Target, a bacterial mannose-6-phosphate isomerase type II C-terminal domain-containing protein: MTESDGYKVKRITVVPGGRLSLQSHQHRAEHWVVVTGIATVTVGENVQEVAMNGHVHIPLQAKHRLENYTDDLVVLIEVQSGLYLGEDDIKRYEDIYGRD

Starting design, a 91-residue minibinder: DEFEEREIISVIDGKDVLRTLRRAIGYFPNDKAVRIMIQRVINLIEELGIEPKEIIVIIRRKNGIFIADIDILDKGKIIMRRIIRAEKDLQ

A model of the two together, with the target as the first chain:
């Protein structure tokens, strides 16, 4: 049995007004390709809007957040790569974006 | 080598979490399983008897298993977490 994976693929849909908490991962990088709508993406301290066909690379350990401020769905494909892809490899940050 | 679908529904600084969750059902007209999971989240909030101002719901599906991760927040901090699990046979 091999160390099997090195990757996972997720399709993520964010409804209007939806967001994930700011998070980071110790052992994986992520690549996001937006296929519908306009995503607001935070990587580190940079915030950008990413539209259809746009791509975002989230390096190992980078803080990141996915938000939908539009009135349409946002859909993206997330490819995770790394030597450990367990769902327990996550650090969530409290309310960092809620402060002035 | 796994594929997972996630549906993210959240209300940030909103007045009526239940109304927002009910509206979210309309975004999935062709996905009855997701609509059922949203309704189960609504039922849970009603059973808890709380009026949260901020909630993050992540509905995950993988290998026929549906999981709703529910974070209820106050002033940006998670004050309550719940998980709803459902089997493959949601219609």
């Amino acid at each position: 049995m091999t160390e099997s994976d090195g990757y996972k693929v997720k399709r993520i849909t964010v409804v209007p007004g939806g967001r994930l908490s700011l998070q980071s991962h110790q052992h994986r990088a992520e690549h996001w390709v937006v296929v519908t709508g306009i995503a607001t993406v935070t990587v580190g301290e940079n915030v950008q809007e990413v539209a259809m066909n746009g791509h975002v690379h989230i390096p190992l350990q980078a803080k990141h957040r996915l938000e939908n401020y539009t009135d349409d769905l946002v859909v993206l494909i997330e490819v995770q790569s790394g030597l450990y892809l367990g769902e327990d490899d996550i650090k969530r940050y409290e309310d960092i974006y809620g402060r002035d | 080598d796994e594929f997972e679908e996630r549906e993210i529904i959240s209300v940030i600084d909103g007045k009526d979490v239940l109304r927002t969750l009910r509206r979210a059902i309309g975004y999935f007209p062709n996905d009855k399983a997701v609509r059922i999971m949203i309704q189960r989240v609504i039922n849970l909030i009603e059973e808890l008897g709380i009026e949260p101002k901020e909630i993050i719901v992540i509905i995950r599906r993988k290998n026929g298993i549906f999981i709703a991760d529910i974070d209820i927040l106050d002033k940006g901090k998670i004050i309550m977490r719940r998980i709803i699990r459902a089997e493959k046979d949601l219609q």

The site centres on target Val9 to Val15, which pair with the binder's first strand through backbone hydrogen bonds. Target Arg19, Leu20 and several loops flank this pairing. All structures and binding changes here are computed predictions, unconfirmed by measurement.

Each trial is compared with the current lead, initially the starting design. Residues belong to the binder unless marked as the target's.

## Trial 1

What does Asp1Ser/Tyr27Met do? Terminal Asp1 lies against like-charged target Asp5, and helical Tyr27 covers target Val15, Pro16 and Leu73.

Result: Predicted binding is essentially unchanged, and the lead stays. Ser1 removes a likely repulsion while Met27 loses target Val15; the effects may be small or may cancel.

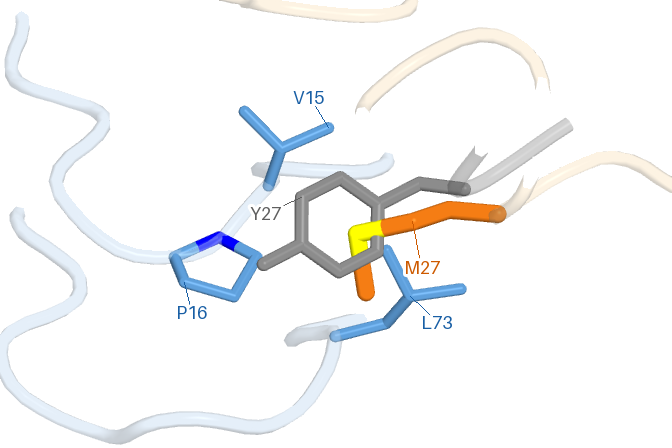
Tyr27Met by target Val15, Pro16 and Leu73, with the old side chain gray, the new one orange and target residues blue. Throughout, dashed lines are the polar contacts of just the one model drawn; the text follows the consensus of the predictions, so the two can differ.

## Trial 2

Loop residue Glu2 pairs with target Val9, strand residue Glu7 hydrogen-bonds to target Thr13, and second-strand Ile56 grazes target Arg19. How does Glu2Phe/Glu7Asp/Ile56Leu fare?

Result: Computed binding holds about level, so nothing is kept. Phe2 rests on target Tyr7, perhaps offsetting the hydrogen bond lost with the shorter Asp7.

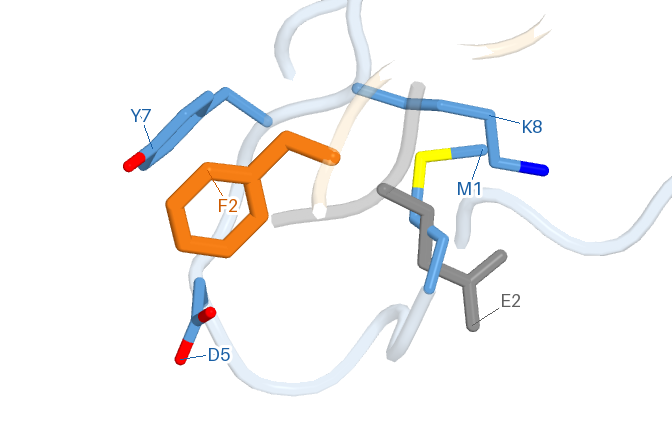
Glu2Phe near target Asp5, Tyr7 and Lys8.

## Trial 3

On the first strand, Ile8 nestles against target Ile12, Val14 and Leu20, and Ser10 hydrogen-bonds to the backbone of target Arg19. What follows from Ile8Gln/Ser10Gln?

Result: Predicted binding is far weaker. Gln8 loses target Ile12 and Val14, and Gln10 lacks serine's hydrogen bond. Either loss could matter.

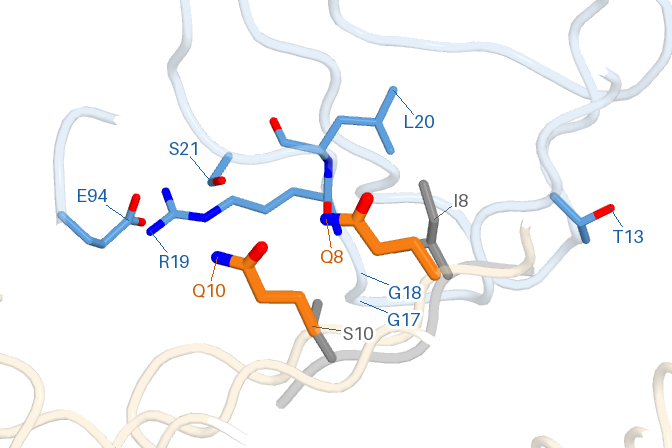
Ile8Gln/Ser10Gln among target Thr13, Gly18, Arg19 and Leu20.

## Trial 4

Ile56 only brushes target Arg19 and Ser21. What happens with Ile56Glu?

Result: Predicted affinity is about the same, and the lead stands. Glu56 forms a salt bridge with target Arg92, which may only repay the cost of shedding water.

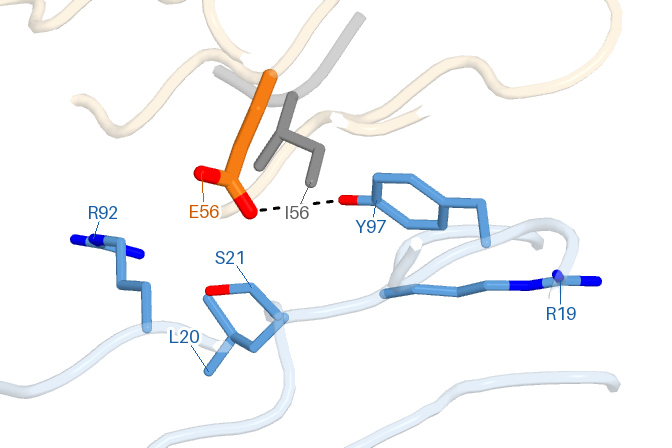
Ile56Glu near target Arg19, Ser21 and Arg92.

## Trial 5

First-strand Phe3 lies on target Val9 and Arg11, and Tyr27 on target Val15, Pro16 and Leu73. Does Phe3Leu/Tyr27Phe matter?

Result: Predicted binding is effectively unchanged, and neither swap is kept. Both residues retain those contacts and Leu3 adds target Lys10, suggesting that other hydrophobic side chains can serve.

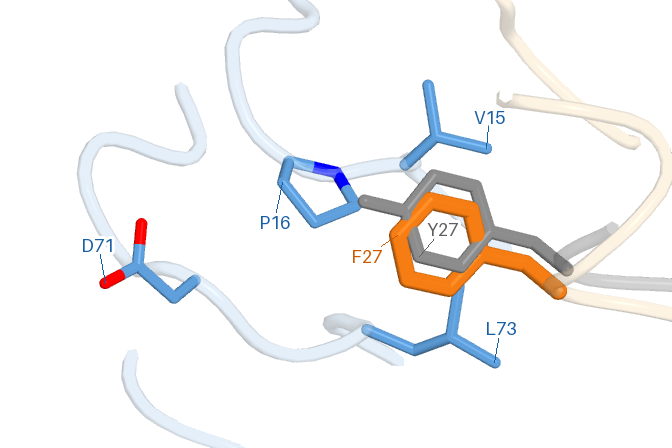
Tyr27Phe beside target Val15, Pro16 and Leu73.

## Trial 6

Second-strand Ile58 makes faint contact with target Leu20. What does Ile58Tyr bring?

Result: Computed binding goes down. Tyr58 grazes target Arg92, the binder shifts, Phe3 loses its packing, and Glu4 loses its backbone bond to target Arg11. The larger ring probably fits the original arrangement poorly.

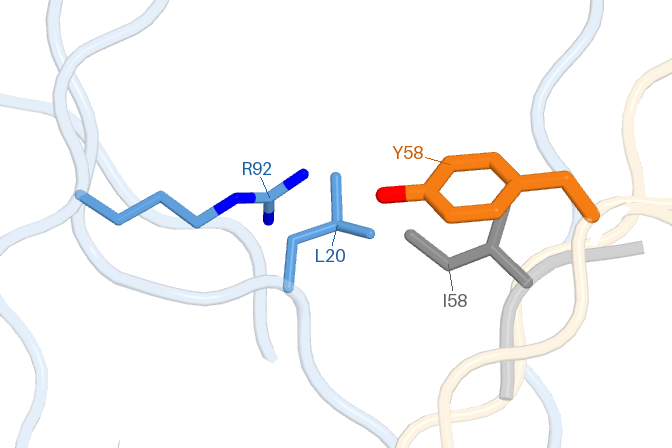
Ile58Tyr with target Leu20 and Arg92.

## Trial 7

First-strand Glu4 lies on target Lys10 near target Glu87. Ile56 skims target Arg19, and loop residue Gly76 skims target Glu94 and Asp95. What about Glu4Ile/Ile56Leu/Gly76Leu?

Result: Predicted binding is reduced. Ile4 keeps the pairing and packing, and Leu76 reaches target Tyr97, so the contacts offer no clear explanation.

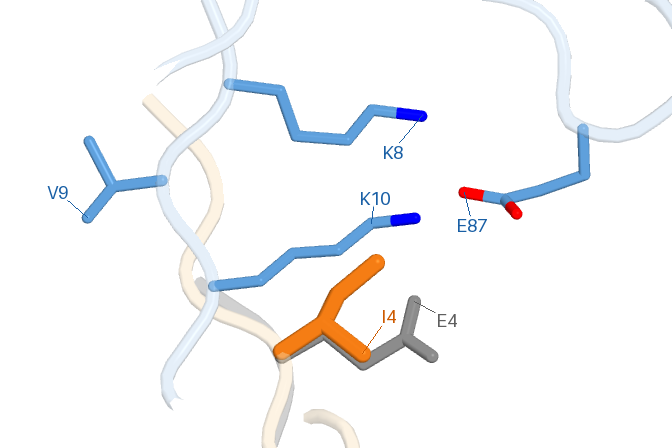
Glu4Ile near target Val9, Lys10 and Glu87.

## Trial 8

Glu2 makes a backbone bond with target Val9, while fourth-strand Arg81 sits near like-charged target Arg92. How does Glu2Asn/Arg81Asn fare?

Result: Predicted binding is improved, and this becomes the current lead. Asn2 adds hydrogen bonds to target Asp5 and the backbone of target Tyr7, while Asn81 has no lasting contact. New bonds, relieved repulsion or both may be responsible.

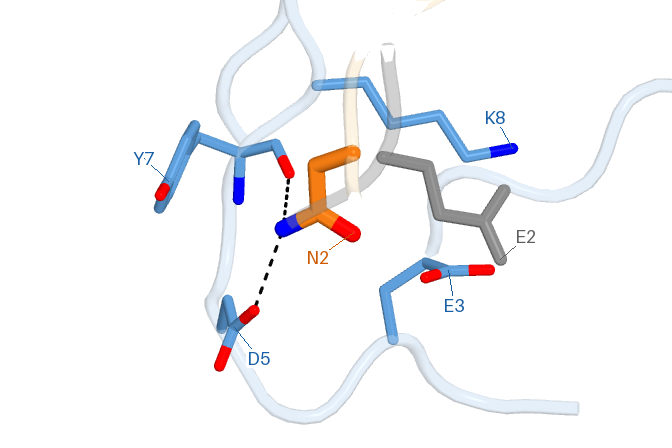
Glu2Asn near target Asp5, Tyr7 and Lys8.

## Trial 9

Ile8 contacts target Ile12, Val14 and Leu20, Ser10 meets target Gly18 and Arg19, and third-strand Asp71 grazes target Arg92. What does Ile8Asn/Ser10Ile/Asp71Trp do?

Result: The variant is far less likely to bind, by the model. It cannot be placed reliably, so its contacts are unknown. As in trial 3, positions 8 and 10 are suspects, though Trp71 may contribute.

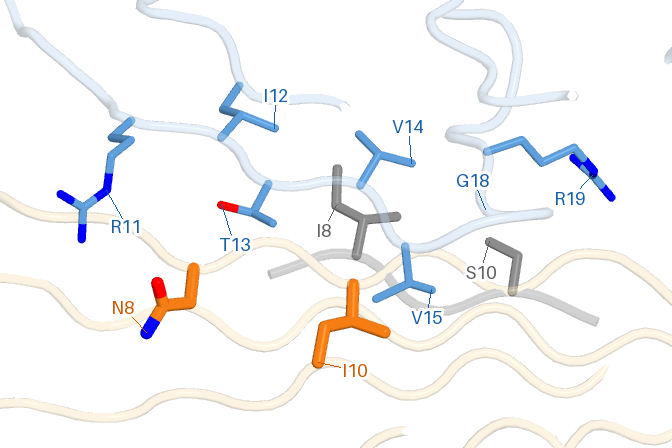
Ile8Asn/Ser10Ile laid onto the earlier design's pose, by target Ile12, Val14 and Arg19.

## Trial 10

Loop residue Ile12 leans on target Arg19. What is the effect of Ile12Arg?

Result: Predicted affinity falls. Arg12 gains a salt bridge with target Glu67 and contact with target Tyr69, but lies against positive target Arg19, and Ser10 loses target Gly18. Those costs seem to outweigh the gains in this lead.

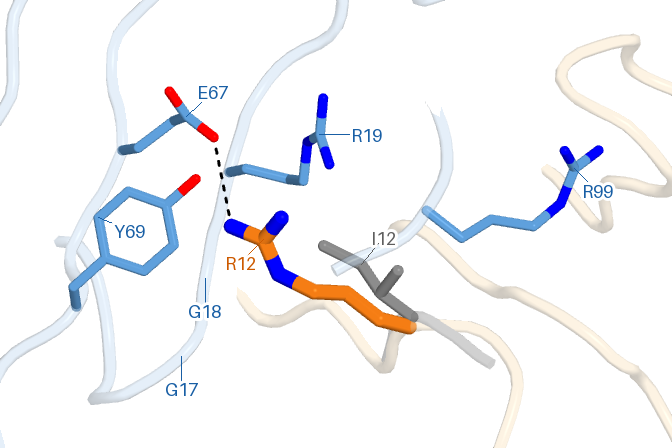
Ile12Arg among target Arg19, Glu67 and Tyr69.

## Trial 11

In the current lead, Glu7 scarcely reaches target Thr13. What comes of Glu7Ile?

Result: Computed binding goes up, and the swap is carried forward. Ile7 only brushes target Thr13 and Val15, while Ile8 loses target Ile12 and Ile58 loses target Leu20. Contacts do not explain the gain; isoleucine's preference for strands may steady the pairing.

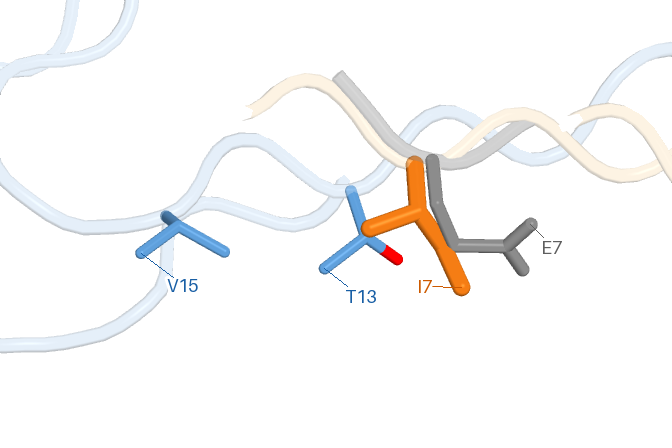
Glu7Ile beside target Thr13 and Val15.

## Trial 12

Ile12 touches target Arg19, Ile56 now rests on target Tyr97, and Asn81 has no steady partner. What about Ile12Arg/Ile56Asp/Asn81Arg?

Result: Predicted binding is stronger, and all three enter the current lead. Arg12, still near target Arg19, forms a salt bridge with target Asp95, although Asp56 also approaches that acid. Arg81 meets target Asp100, Leu73 meets target Asp95, and Ile8 adds target Arg19. Given trial 10, the value of Arg12 may depend on its companions.

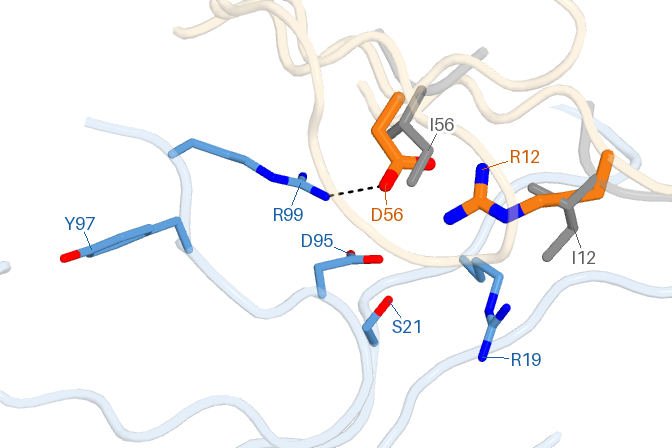
Ile12Arg/Ile56Asp near target Arg19, Asp95 and Tyr97.

## Trial 13

Ile8 sits against target Val14, Arg19 and Leu20, while Arg12 and third-strand Leu73 engage target Asp95. How does Ile8Met/Arg12Ala/Leu73Asn fare?

Result: Predicted binding is weaker. Met8 loses target Arg19, and both contacts with target Asp95 disappear. A new salt bridge from Asp56 to target Arg19 apparently cannot compensate.

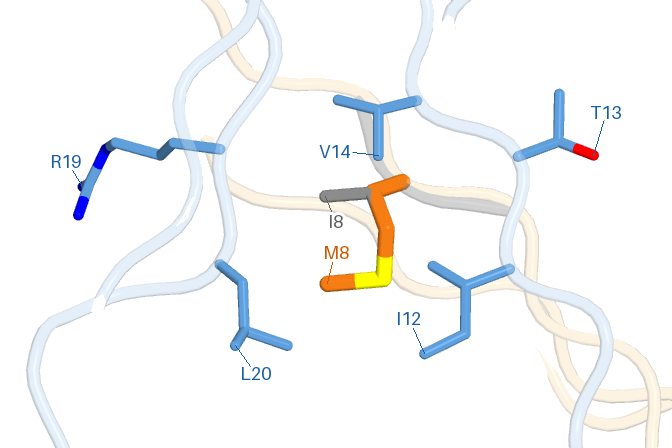
Ile8Met among target Val14, Arg19 and Leu20.

## Trial 14

Helical Ala24 grazes target Val15, and fourth-strand Ile78 lies on target Asp95 and Tyr97. What does Ala24Leu/Ile78Phe change?

Result: Computed binding stays about level, and the lead is retained. Leu24 meets target Val15 as Tyr27 loses it, Phe78 moves to target Gly98 and Arg99, and Arg12 loses its salt bridge. The extra bulk seems merely to trade contacts.

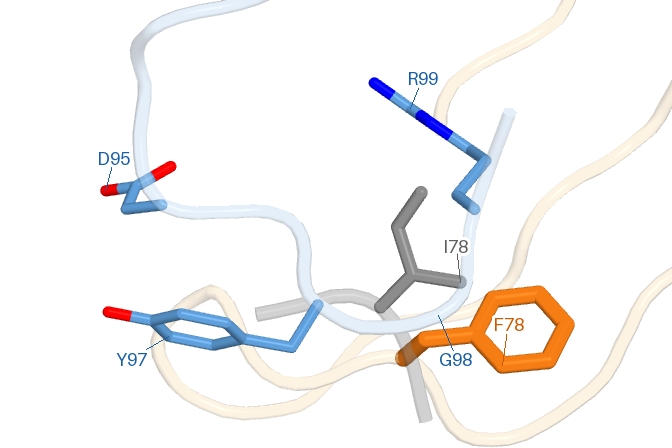
Ile78Phe by target Asp95, Tyr97, Gly98 and Arg99.

## Trial 15

Besides covering target Val15, Pro16 and Leu73, Tyr27 now hydrogen-bonds to the backbone of target Asp71. What does Tyr27Phe do alone?

Result: Predicted binding is practically unchanged, and tyrosine stays. Phe27 keeps the packing without the hydrogen bond, so the hydroxyl probably adds little.

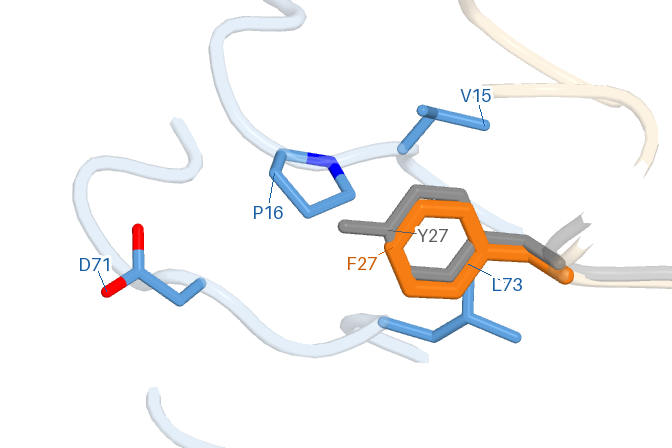
Tyr27Phe near target Val15, Pro16, Asp71 and Leu73.

## Trial 16

Glu4 rests on target Lys10 near target Glu87, and Leu73 touches target Asp95. What follows from Glu4Gln/Leu73Gly?

Result: Predicted affinity falls. Gln4 keeps the pairing and packing, but Gly73 only skims target Tyr97, and Arg12 loses its salt bridge. Glycine may loosen its strand, or the charge of Glu4 may suit target Lys10; the trial cannot separate these.

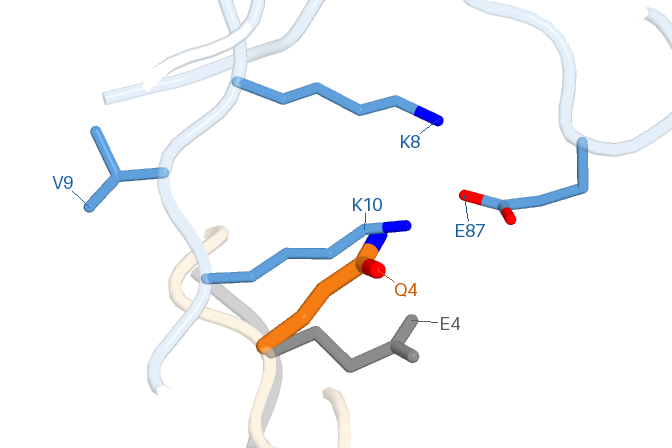
Glu4Gln near target Val9, Lys10 and Glu87.

## Trial 17

Ile8 pairs with target Thr13 and Val15 and presses against target Val14, Arg19 and Leu20. What happens with Ile8Ser?

Result: Predicted binding is greatly reduced. Ser8 keeps the pairing, touches target Val14 and bonds to the backbone of target Arg19, but loses target Leu20. Arg6 and Tyr27 also lose contacts. A small polar residue probably cannot replace the hydrophobic bulk.

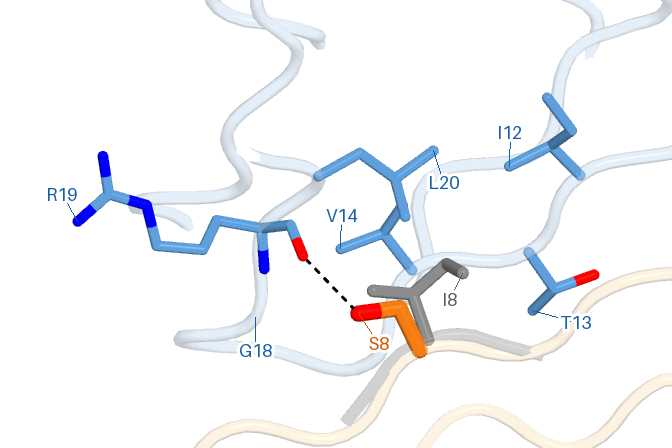
Ile8Ser among target Val14, Arg19 and Leu20.

## What this target wants

The best design overall comes from trial 12: DNFEERIIISVRDGKDVLRTLRRAIGYFPNDKAVRIMIQRVINLIEELGIEPKEIDVIIRRKNGIFIADIDILDKGKIIMRRIIRAEKDLQ

It carries Glu2Asn/Glu7Ile/Ile12Arg/Ile56Asp, with position 81 back to arginine. Its predicted binding is far stronger than the starting design's, and its interface is modelled with confidence.

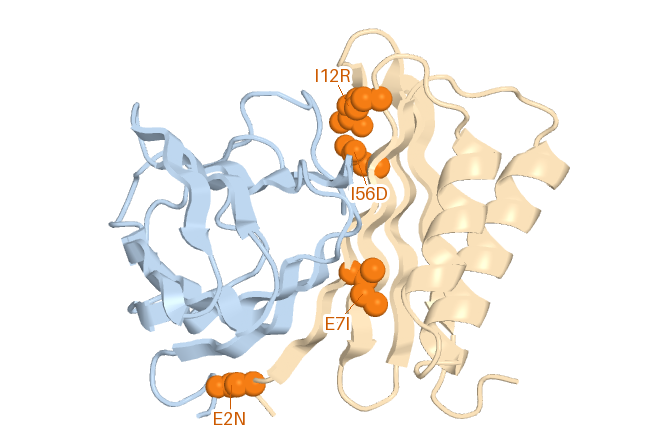
The whole final complex, target pale blue and binder pale orange, with side chains that differ from the start as orange spheres.

The predictions favor a binder that pairs its backbone at positions 2, 4, 6 and 8 with target Val9 to Val15. The clearest side-chain preference is hydrophobic Ile8 against target Val14 and Leu20. Isoleucine is favored over glutamate at 7, and either tyrosine or phenylalanine at 27 covers target Val15, Pro16 and Leu73.

With less certainty, because they were changed in groups, the predictions favor hydrogen-bonding Asn2 and Ser10, a hydrophobic residue at 3, Glu4 and Leu73. Arg12 is favored only in company with Asp56 and Arg81, where it reaches target Asp95.

They argue against polar residues at 8 above all, and against tyrosine at 58. An added salt bridge or hydrogen bond does not by itself ensure stronger predicted binding.